# In silico substitution series for a nanobody against an Allisonella ArsR/SmtB family transcription factor

Target, metalloregulator ArsR/SmtB family transcription factor from Allisonella (possibly one domain of it): MDAIVFALLCKALSDSNRVKIVELLVNGEMCGCKLLDNLQITQPTLSHHMKILSECGLVKSRRVWKNIYYSLNCETLTAFQNYVEHLKCGPSCMALAEGDLC

Starting nanobody (VHH), numbered sequentially along the chain: EVQLQASGGGLVQAGGSLRLSCAASGSSFYILSMAWYRQSPGKERELVAKSFGKSTRYADSVKGRFTISNDAAKNTVDLQMNSLKPEDTAVYYCNARVLRVRGDTLRYLEVWGQGTQVTVSS

The predicted pose of the binder on its target:
Amino acid sequence: MDAIVFALLCKALSDSNRVKIVELLVNGEMCGCKLLDNLQITQPTLSHHMKILSECGLVKSRRVWKNIYYSLNCETLTAFQNYVEHLKCGPSCMALAEGDLC
Amino acid sequence: EVQLQASGGGLVQAGGSLRLSCAASGSSFYILSMAWYRQSPGKERELVAKSFGKSTRYADSVKGRFTISNDAAKNTVDLQMNSLKPEDTAVYYCNARVLRVRGDTLRYLEVWGQGTQVTVSS
């Protein structure tokens, strides 16, 4: 993953409702109606957020009959988490954890 | 456009080996995962092996015989198939899940290669 892809994923997460949607999906997939029950937003606003999250690959959807179910895309999230793991303090910066600033 | 090109299929005797290769090409994309699927006549397409991050996953029927490996620098995934059996006879398909960058947009895509025939004779 490069800085451009990472920045675009960060942009998709730069809304508190979209972060909350991701958090709600941690424990498994949910339909749109149950997502709305946990959010203080309208259905058109939810549809907008789900489009953003789905297009960038943070969320997957599947249609079962007349319902749409949403789930986290673990492949995209794992790639994001791996990039963040490389944004850590190096050994010289960690030496300052005993009271000094980097 | 992201495209997948598969190669390496053919005819081999039971107990033999084959190596399949799949290369992804196109502009401005990042590969999330690559996988091999297969389909025998009259059966549904099934996952054979998947590579994503540092993880690999195999169908039970191929564990210990097949090995998936990737080369992120070349955007390739290989499937080394050892101890081949007649029941491994199928069309093998490469699959990739990618993030494509176009300007300020990021698009999640699933891409399929053309099938390659593997035939294992007794």

All structures and binding outcomes below are computed estimates, not measurements, and would need experimental confirmation.

## V98A and Y108L

The variant carrying V98A and Y108L, both in CDR3, was far less likely to bind than the parent, here the starting design, by the model. V98 had no lasting target contact, and neither did A98. Y108 paired backbone to backbone with target E55 and lay against target G57; L108 kept both contacts. Elsewhere, V101 lost target L8, while D104 gained a salt bridge with target K11. These contacts do not account for so large a drop, though losing the aromatic ring at 108 may have contributed. The parent was retained.

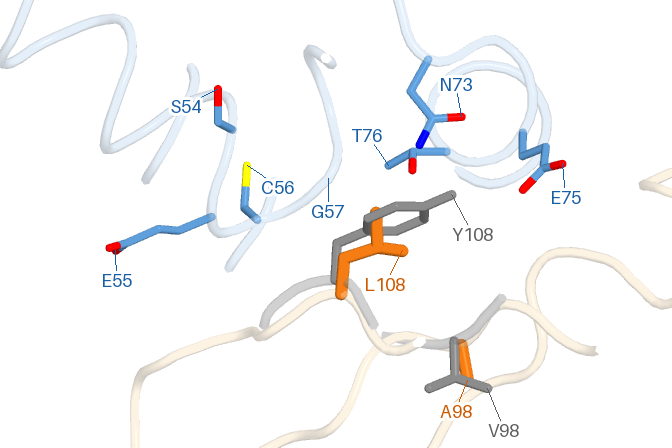
Binder substitutions Y108L and V98A near target residues E55, G57 and N73, with old side chains in gray, new ones in orange and target residues in blue. In every panel, a dashed line is a polar contact in that particular model; only those that persist from model to model count as bonds in the text.

## R97Y and L106Y

With R97Y and L106Y in CDR3, the variant was predicted to bind far more weakly than the parent. R97 had formed a salt bridge with target E75, despite sitting near the like-charged target K60; Y97 made no lasting contact. L106 had filled a greasy patch of target V5, L8, L9 and C56, whereas Y106 touched L8, E55 and C56. The whole pose also shifted, and L32 lost target E75 and T76. Losing a charge pair and part of the apolar contact plausibly hurt, but the two effects cannot be separated. The parent stayed in place.

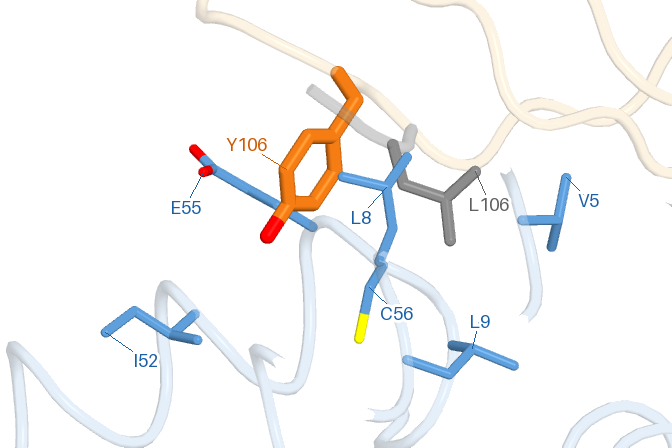
Binder substitution L106Y beside target residues V5, L8, L9, E55 and C56.

## D104I and Y108S

The CDR3 substitutions D104I and Y108S gave a variant that strongly underperformed the parent in silico. In the parent, D104 only grazed target L8 and K11, while Y108 held target E55 through its backbone and covered G57. The variant's placement was too uncertain to read new contacts from. Serine is much smaller than tyrosine and has no ring, which may have cost contact at 108, but D104I changed at the same time. The parent was unchanged.

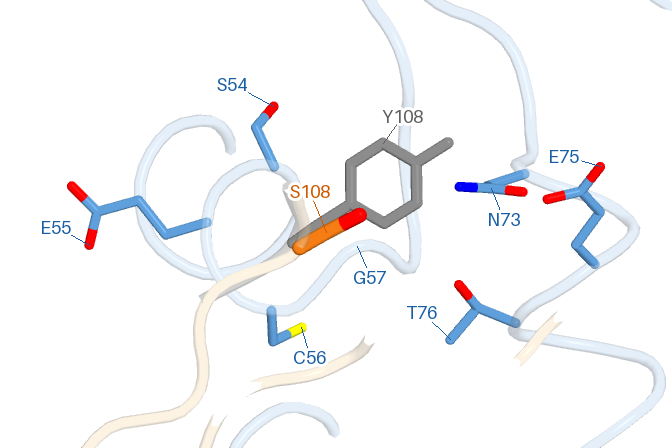
Binder substitution Y108S near target residues E55, G57 and N73.

## L32Y, D104S and L106T

The variant combining L32Y in CDR1 with D104S and L106T in CDR3 was predicted to have greatly diminished binding. L32 had rested on target E75 and T76, D104 had skimmed L8 and K11, and L106 had occupied the patch formed by V5, L8, L9 and C56. No trustworthy arrangement emerged for the replacements. The smaller, more polar threonine would be expected to suit that apolar patch poorly, although any of the three changes could have contributed. The parent was kept.

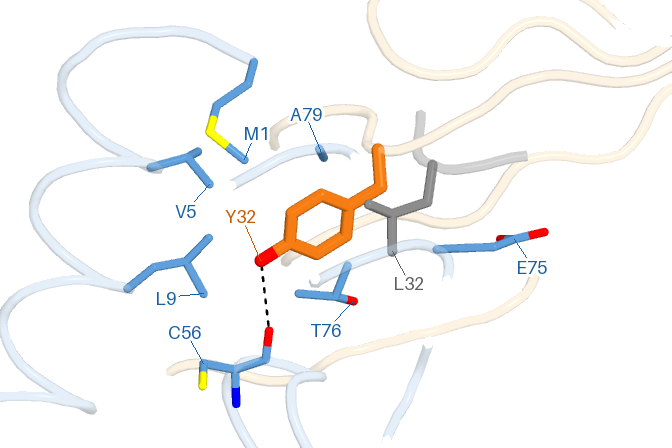
Binder substitution L32Y near target residues E75, T76 and A79.

## F52T and R107K

Combining F52T in CDR2 with R107K in CDR3 left predicted binding essentially level with the parent. F52 had covered target E75 and T78; the smaller T52 only brushed E75. In CDR3, R107 had lightly touched target E55, and K107 formed a salt bridge with it. The new charge pair may have offset the lost aromatic contact, but the variant does not test either change alone. It was not carried forward.

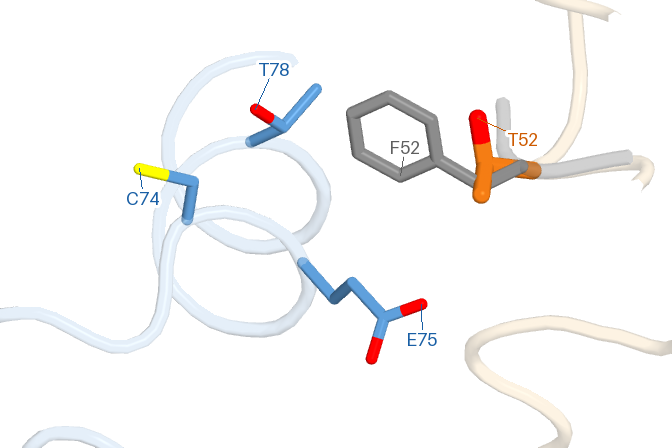
Binder substitution F52T near target residues C74, E75 and T78.

## Y30F and L106Q

The variant with Y30F in CDR1 and L106Q in CDR3 was far less likely to bind than the parent, by the model. Y30 had leaned on target M1 and A79, and L106 on V5, L8, L9 and C56. The variant's interface could not be modelled reliably. A polar glutamine facing those apolar residues is a plausible liability, while Y30F removes only a hydroxyl; still, the pair was tested together. The parent remained.

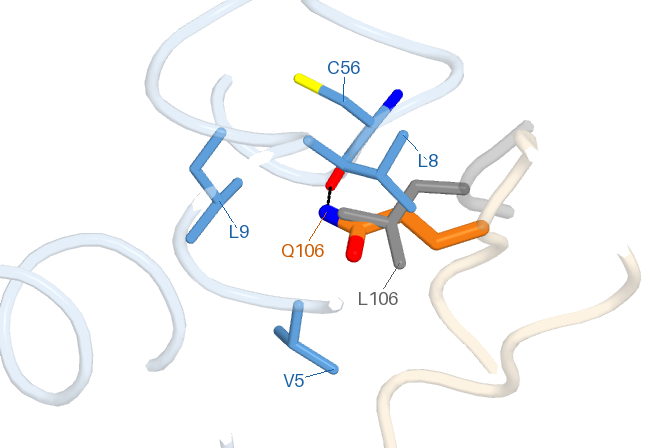
Binder substitution L106Q beside target residues V5, L8, L9 and C56.

## Y30V and V101F

Y30V in CDR1 and V101F in CDR3 together made the modelled interaction weaker than the parent's. Y30 had touched target M1 and A79; V30 moved to D2 and V5. V101 had sat against I4 and L8, while F101 met I4 and V5. New contacts appeared too, including a D104 salt bridge with target K11 and a Y108 hydrogen bond to E75, so contact gains alone did not predict the result. The bulkier phenylalanine may have fitted less well. The parent was not replaced.

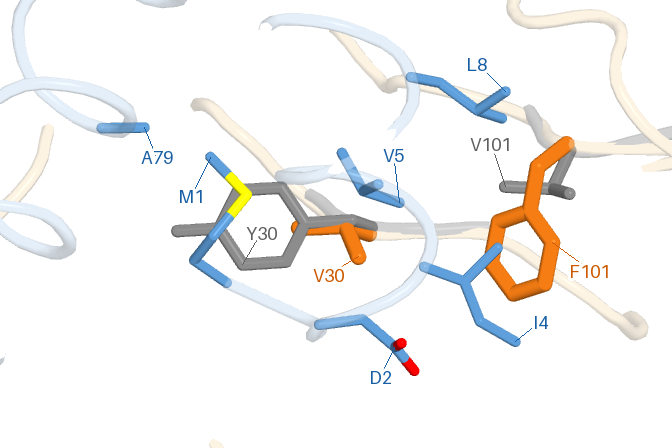
Binder substitutions V101F and Y30V near target residues M1, I4, V5, L8 and A79.

## Y30W and Y108W

The variant bearing Y30W in CDR1 and Y108W in CDR3 was about as likely to bind as the parent, by the model. W30 kept target M1 but lost A79. W108 preserved both the backbone pairing with target E55 and the contact with G57. Tryptophan is also a large aromatic, which may explain why the exchanges were tolerated. The parent was retained.

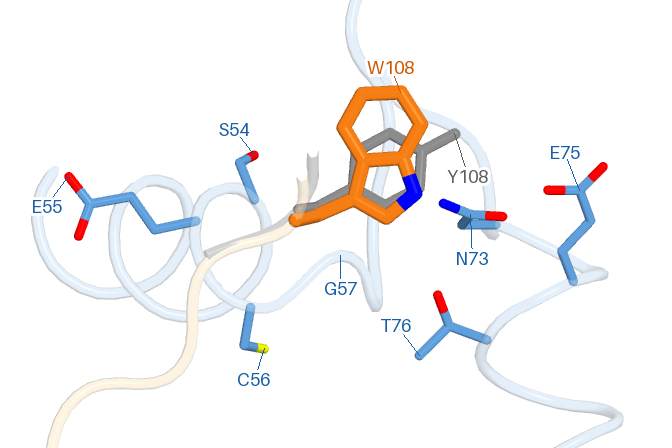
Binder substitution Y108W near target residues E55, G57 and N73.

## S33H and V101R

S33H in CDR1 and V101R in CDR3 yielded a variant predicted to bind far more weakly than the parent. S33 had hydrogen-bonded to target E75, and V101 had nestled against the apolar I4 and L8. The new side chains could not be placed with confidence. Putting a charged arginine beside I4 and L8 is a likely problem, though the contribution of S33H remains unresolved. The parent stood.

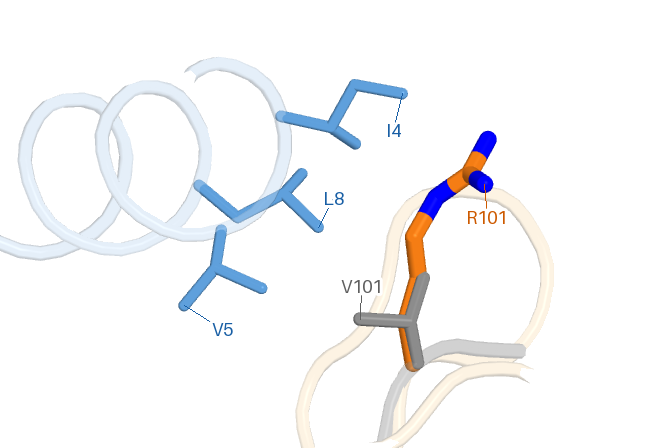
Binder substitution V101R beside target residues I4, V5 and L8.

## R97N and T105H

The variant joining R97N and T105H, both in CDR3, outperformed the parent in silico. R97 had a salt bridge with target E75 but also lay near the positively charged K60. N97 kept a link to E75 as a hydrogen bond, without the positive charge. T105 and H105 alike only skimmed target L8, and D104 gained a salt bridge with K11. Relief of repulsion from K60 may have helped, but T105H was not tested separately. This variant became the new parent.

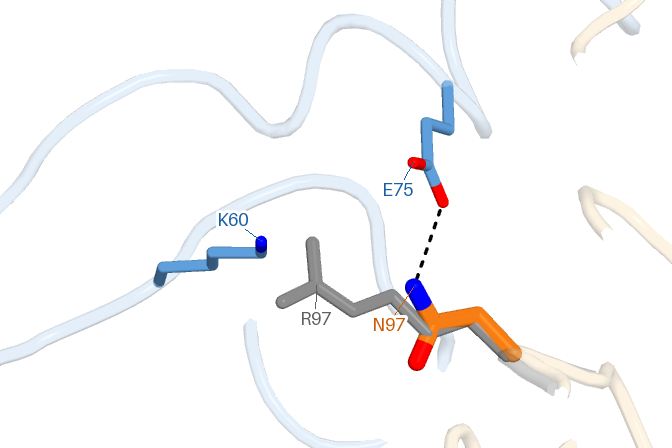
Binder substitution R97N near target residues K60 and E75.

## Y30F, L106S and R107Q

Y30F in CDR1, with L106S and R107Q in CDR3, gave a variant that fell far below the parent in predicted binding. F30 held target M1 and added A79, and Q107 grazed E55 much as R107 had. The clearest loss was at 106: leucine had covered V5, L8, L9 and C56, but serine reached only L8. Its small, polar side chain probably left the patch underfilled, despite new L99 contacts with V5 and T76. The parent was unchanged.

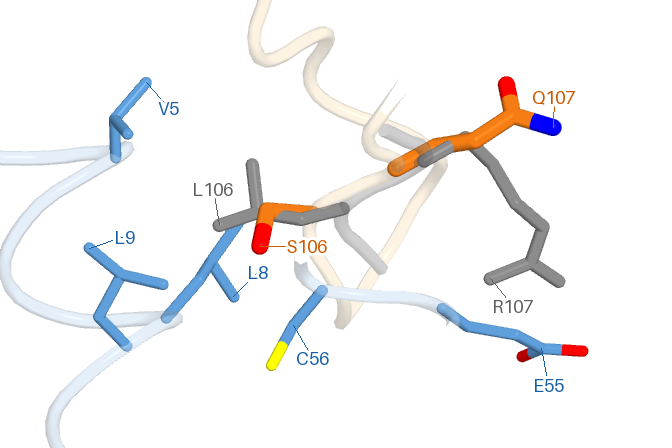
Binder substitutions L106S and R107Q near target residues V5, L8, L9, E55 and C56.

## L32T and D104V

With L32T in CDR1 and D104V in CDR3, the variant was predicted to bind much more weakly than the parent. T32 kept target E75 but lost T76. V104 gave up the salt bridge with target K11 and merely touched L8. Lost apolar surface at 32 and lost charge pairing at 104 both fit the decline, and the variant cannot rank them. A new Y108 hydrogen bond to target N73 did not compensate. The parent was kept.

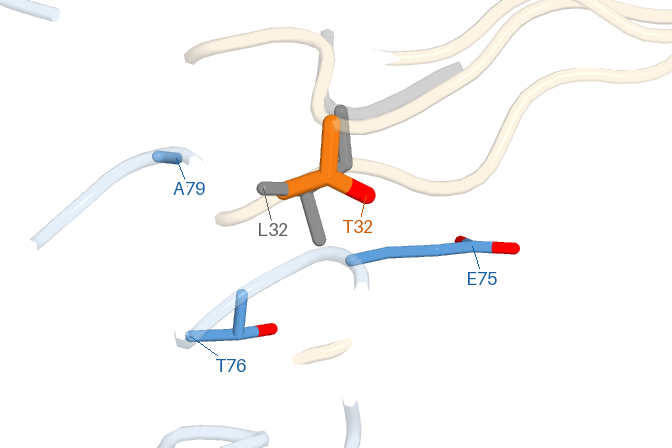
Binder substitution L32T near target residues E75, T76 and A79.

## Y30H and S33I

The CDR1 substitutions Y30H and S33I produced a variant with severely diminished predicted binding. H30 stayed against target M1 and its side chain hydrogen-bonded to M1's backbone. I33 still touched target E75 but lost the serine's hydrogen bond. The K50 salt bridge and N97 hydrogen bond to E75 disappeared as well. An apolar isoleucine beside this acidic residue is a plausible cause, though Y30H was present too. The parent remained.

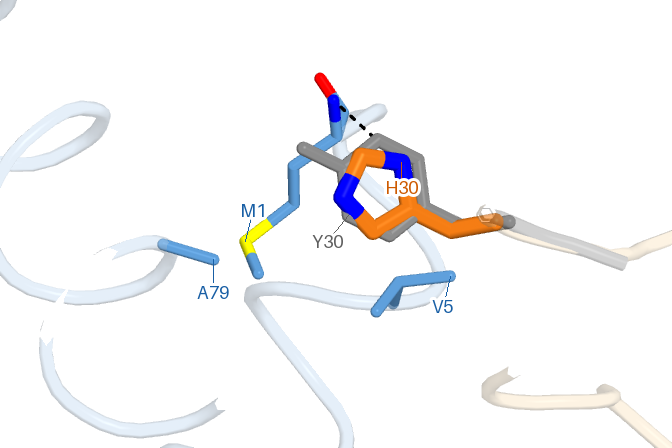
Binder substitution Y30H near target residues M1, V5 and A79.

## G53I and R57E

The CDR2 pair G53I and R57E made the modelled interaction stronger than the parent's. G53 had no lasting target contact, whereas I53 reached T78, A79 and N82. Neither R57 nor E57 contacted the target steadily, but nearby K54 gained a salt bridge with target E85. The added side chain at 53 probably supplied useful contact, although R57E was not isolated. This variant became the parent.

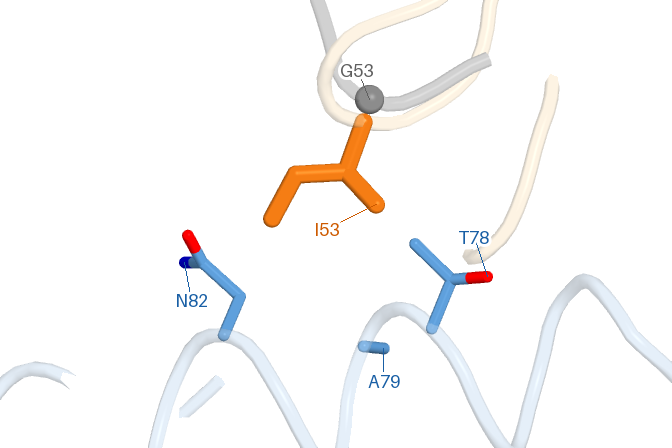
Binder substitution G53I near target residues T78, A79 and N82.

## L32I and L106E

L32I in CDR1 and L106E in CDR3 together left the variant far less likely to bind than the parent, by the model. L32 had covered target E75 and T76, and L106 had lined V5, L8, L9 and C56. The variant's pose was too unsure to interpret. A negative charge facing the apolar patch is the likelier burden, since L32I is a mild change, but this remains an inference. The parent was retained.

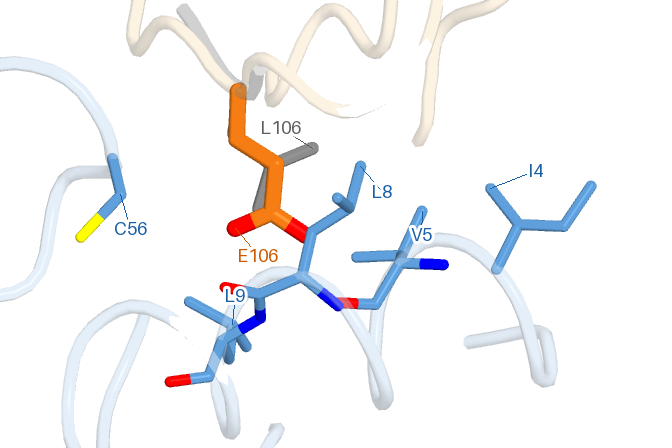
Binder substitution L106E, laid onto the earlier design's pose, near target residues V5, L8, L9 and C56.

## D104Y and R107N

The variant with D104Y and R107N in CDR3 showed nearly unchanged predicted binding. Y104 lost the salt bridge with target K11 and only skimmed L8 and K11. N107, like R107, made slight contact with E55. The K11 salt bridge therefore seems dispensable in this setting, unless R107N masked its loss. The variant was not carried forward.

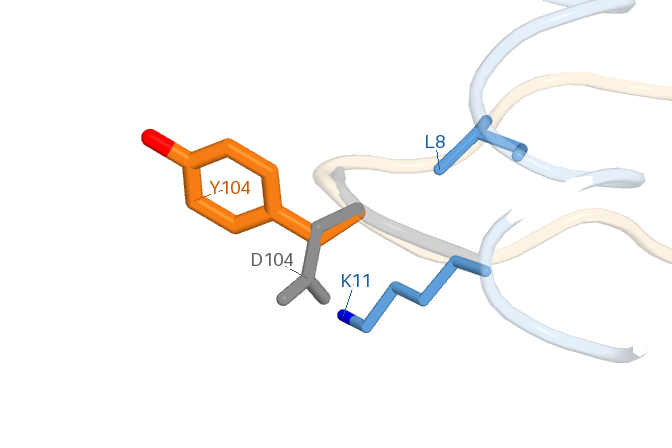
Binder substitution D104Y near target residues L8 and K11.

## I31V, F52W and I53D

I31V in CDR1, joined by F52W and I53D in CDR2, gave a variant predicted to bind more tightly than the parent. Position 31 lacked steady target contact before and after. F52 had touched E75; W52 spread over C74, E75 and T78. D53 kept T78 and hydrogen-bonded to N82, losing A79, while K54's salt bridge with E85 vanished. The larger aromatic and the polar match to N82 may both have helped, but their shares are unknown. This variant became the parent.

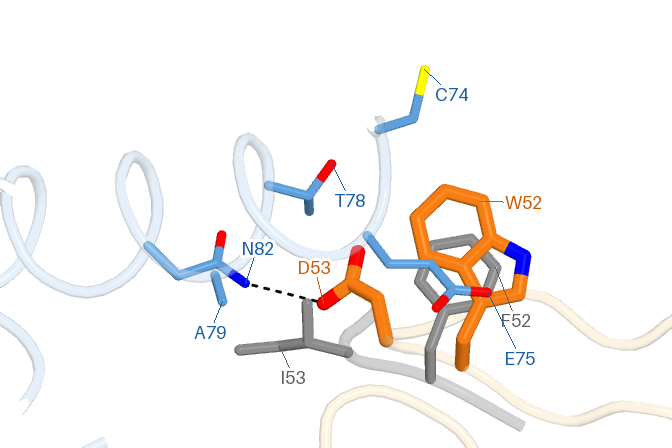
Binder substitutions I53D and F52W near target residues C74, E75, T78 and N82.

## D104Y, L106K and Y108E

The CDR3 combination D104Y, L106K and Y108E drastically underperformed the parent in silico. It replaced an acid paired with target K11, a leucine set among V5, L8, L9 and C56, and a tyrosine touching G57 and N73 while its backbone paired with E55. The resulting pose was not dependable. Lysine's charge is poorly suited to the apolar patch, but Y108E may also have been costly. The parent was unchanged.

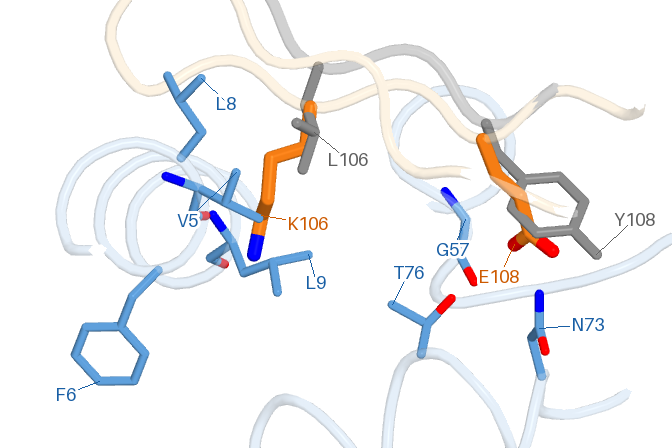
Binder substitutions L106K and Y108E, laid onto the earlier design's pose, near target residues V5, L8, L9, G57 and N73.

## L32I and K50R

L32I in CDR1 and K50R in CDR2 resulted in weaker predicted binding than the parent's. I32 still covered target E75 and T76, and R50 kept the salt bridge with E75. The losses lay elsewhere: W52 let go of C74 and T78, and N97 lost its hydrogen bond to E75. Even these conservative exchanges may have disturbed neighbouring contacts, but neither can be singled out. The parent was retained.

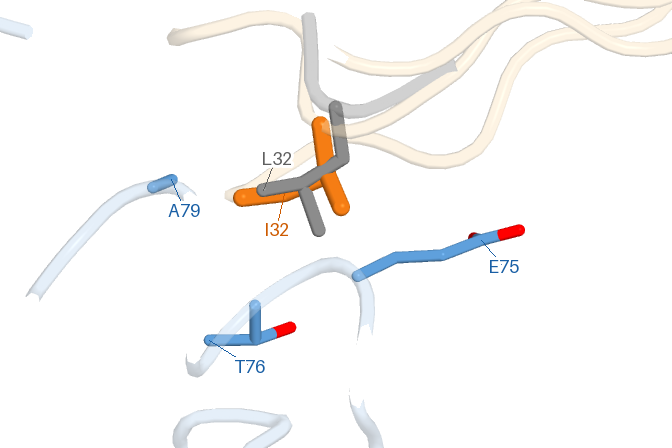
Binder substitution L32I near target residues E75, T76 and A79.

## Overall best design

The best design was the variant completed by I31V, F52W and I53D. Relative to the start, it carries I31V, F52W, G53D, R57E, R97N and T105H, and it is predicted to bind far more tightly.

Final nanobody: EVQLQASGGGLVQAGGSLRLSCAASGSSFYVLSMAWYRQSPGKERELVAKSWDKSTEYADSVKGRFTISNDAAKNTVDLQMNSLKPEDTAVYYCNANVLRVRGDHLRYLEVWGQGTQVTVSS

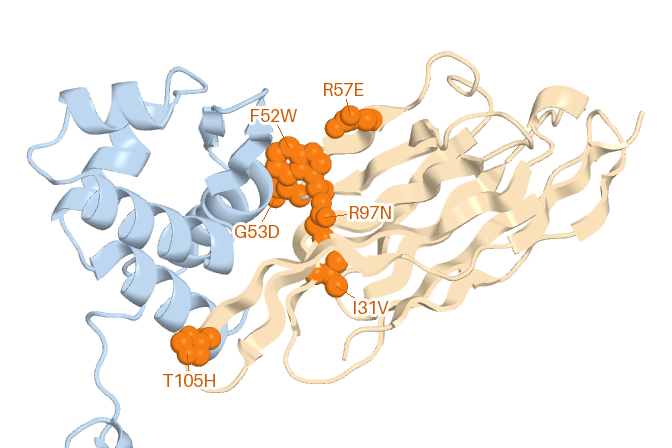
The whole final complex, with the target in pale blue, the binder in pale orange and side chains that differ from the start as orange spheres.

## What this target wants from a binder

The predictions favor an apolar CDR3 anchor. L106 suits target V5, L8, L9 and C56; every replacement tried there, whether polar, charged or tyrosine, coincided with a large predicted loss, though always alongside other edits. V101 likewise suits I4 and L8, where phenylalanine and especially arginine accompanied losses.

Around target E75, the predictions favor polar or positively charged partners: S33, K50 and N97. Asparagine at 97 also avoids placing a positive charge near K60. L32 adds apolar contact with E75 and T76, and none of its replacements came with a gain.

In CDR2, a broad aromatic at 52 and a contact-making side chain at 53 are favored. Both isoleucine and aspartate at 53 appeared in improved variants, so the requirement there is not strictly apolar. At 108, a large aromatic is the safer choice: tryptophan was tolerated, while leucine, serine and glutamate accompanied large losses.

Positions 30, 104 and 107 look more permissive, at least for some side chains. D104 can pair with K11, but tyrosine was tolerated in one pairing. The main things to avoid are polar or charged groups against the V5, L8, L9 and C56 patch, and loss of the polar contacts to E75.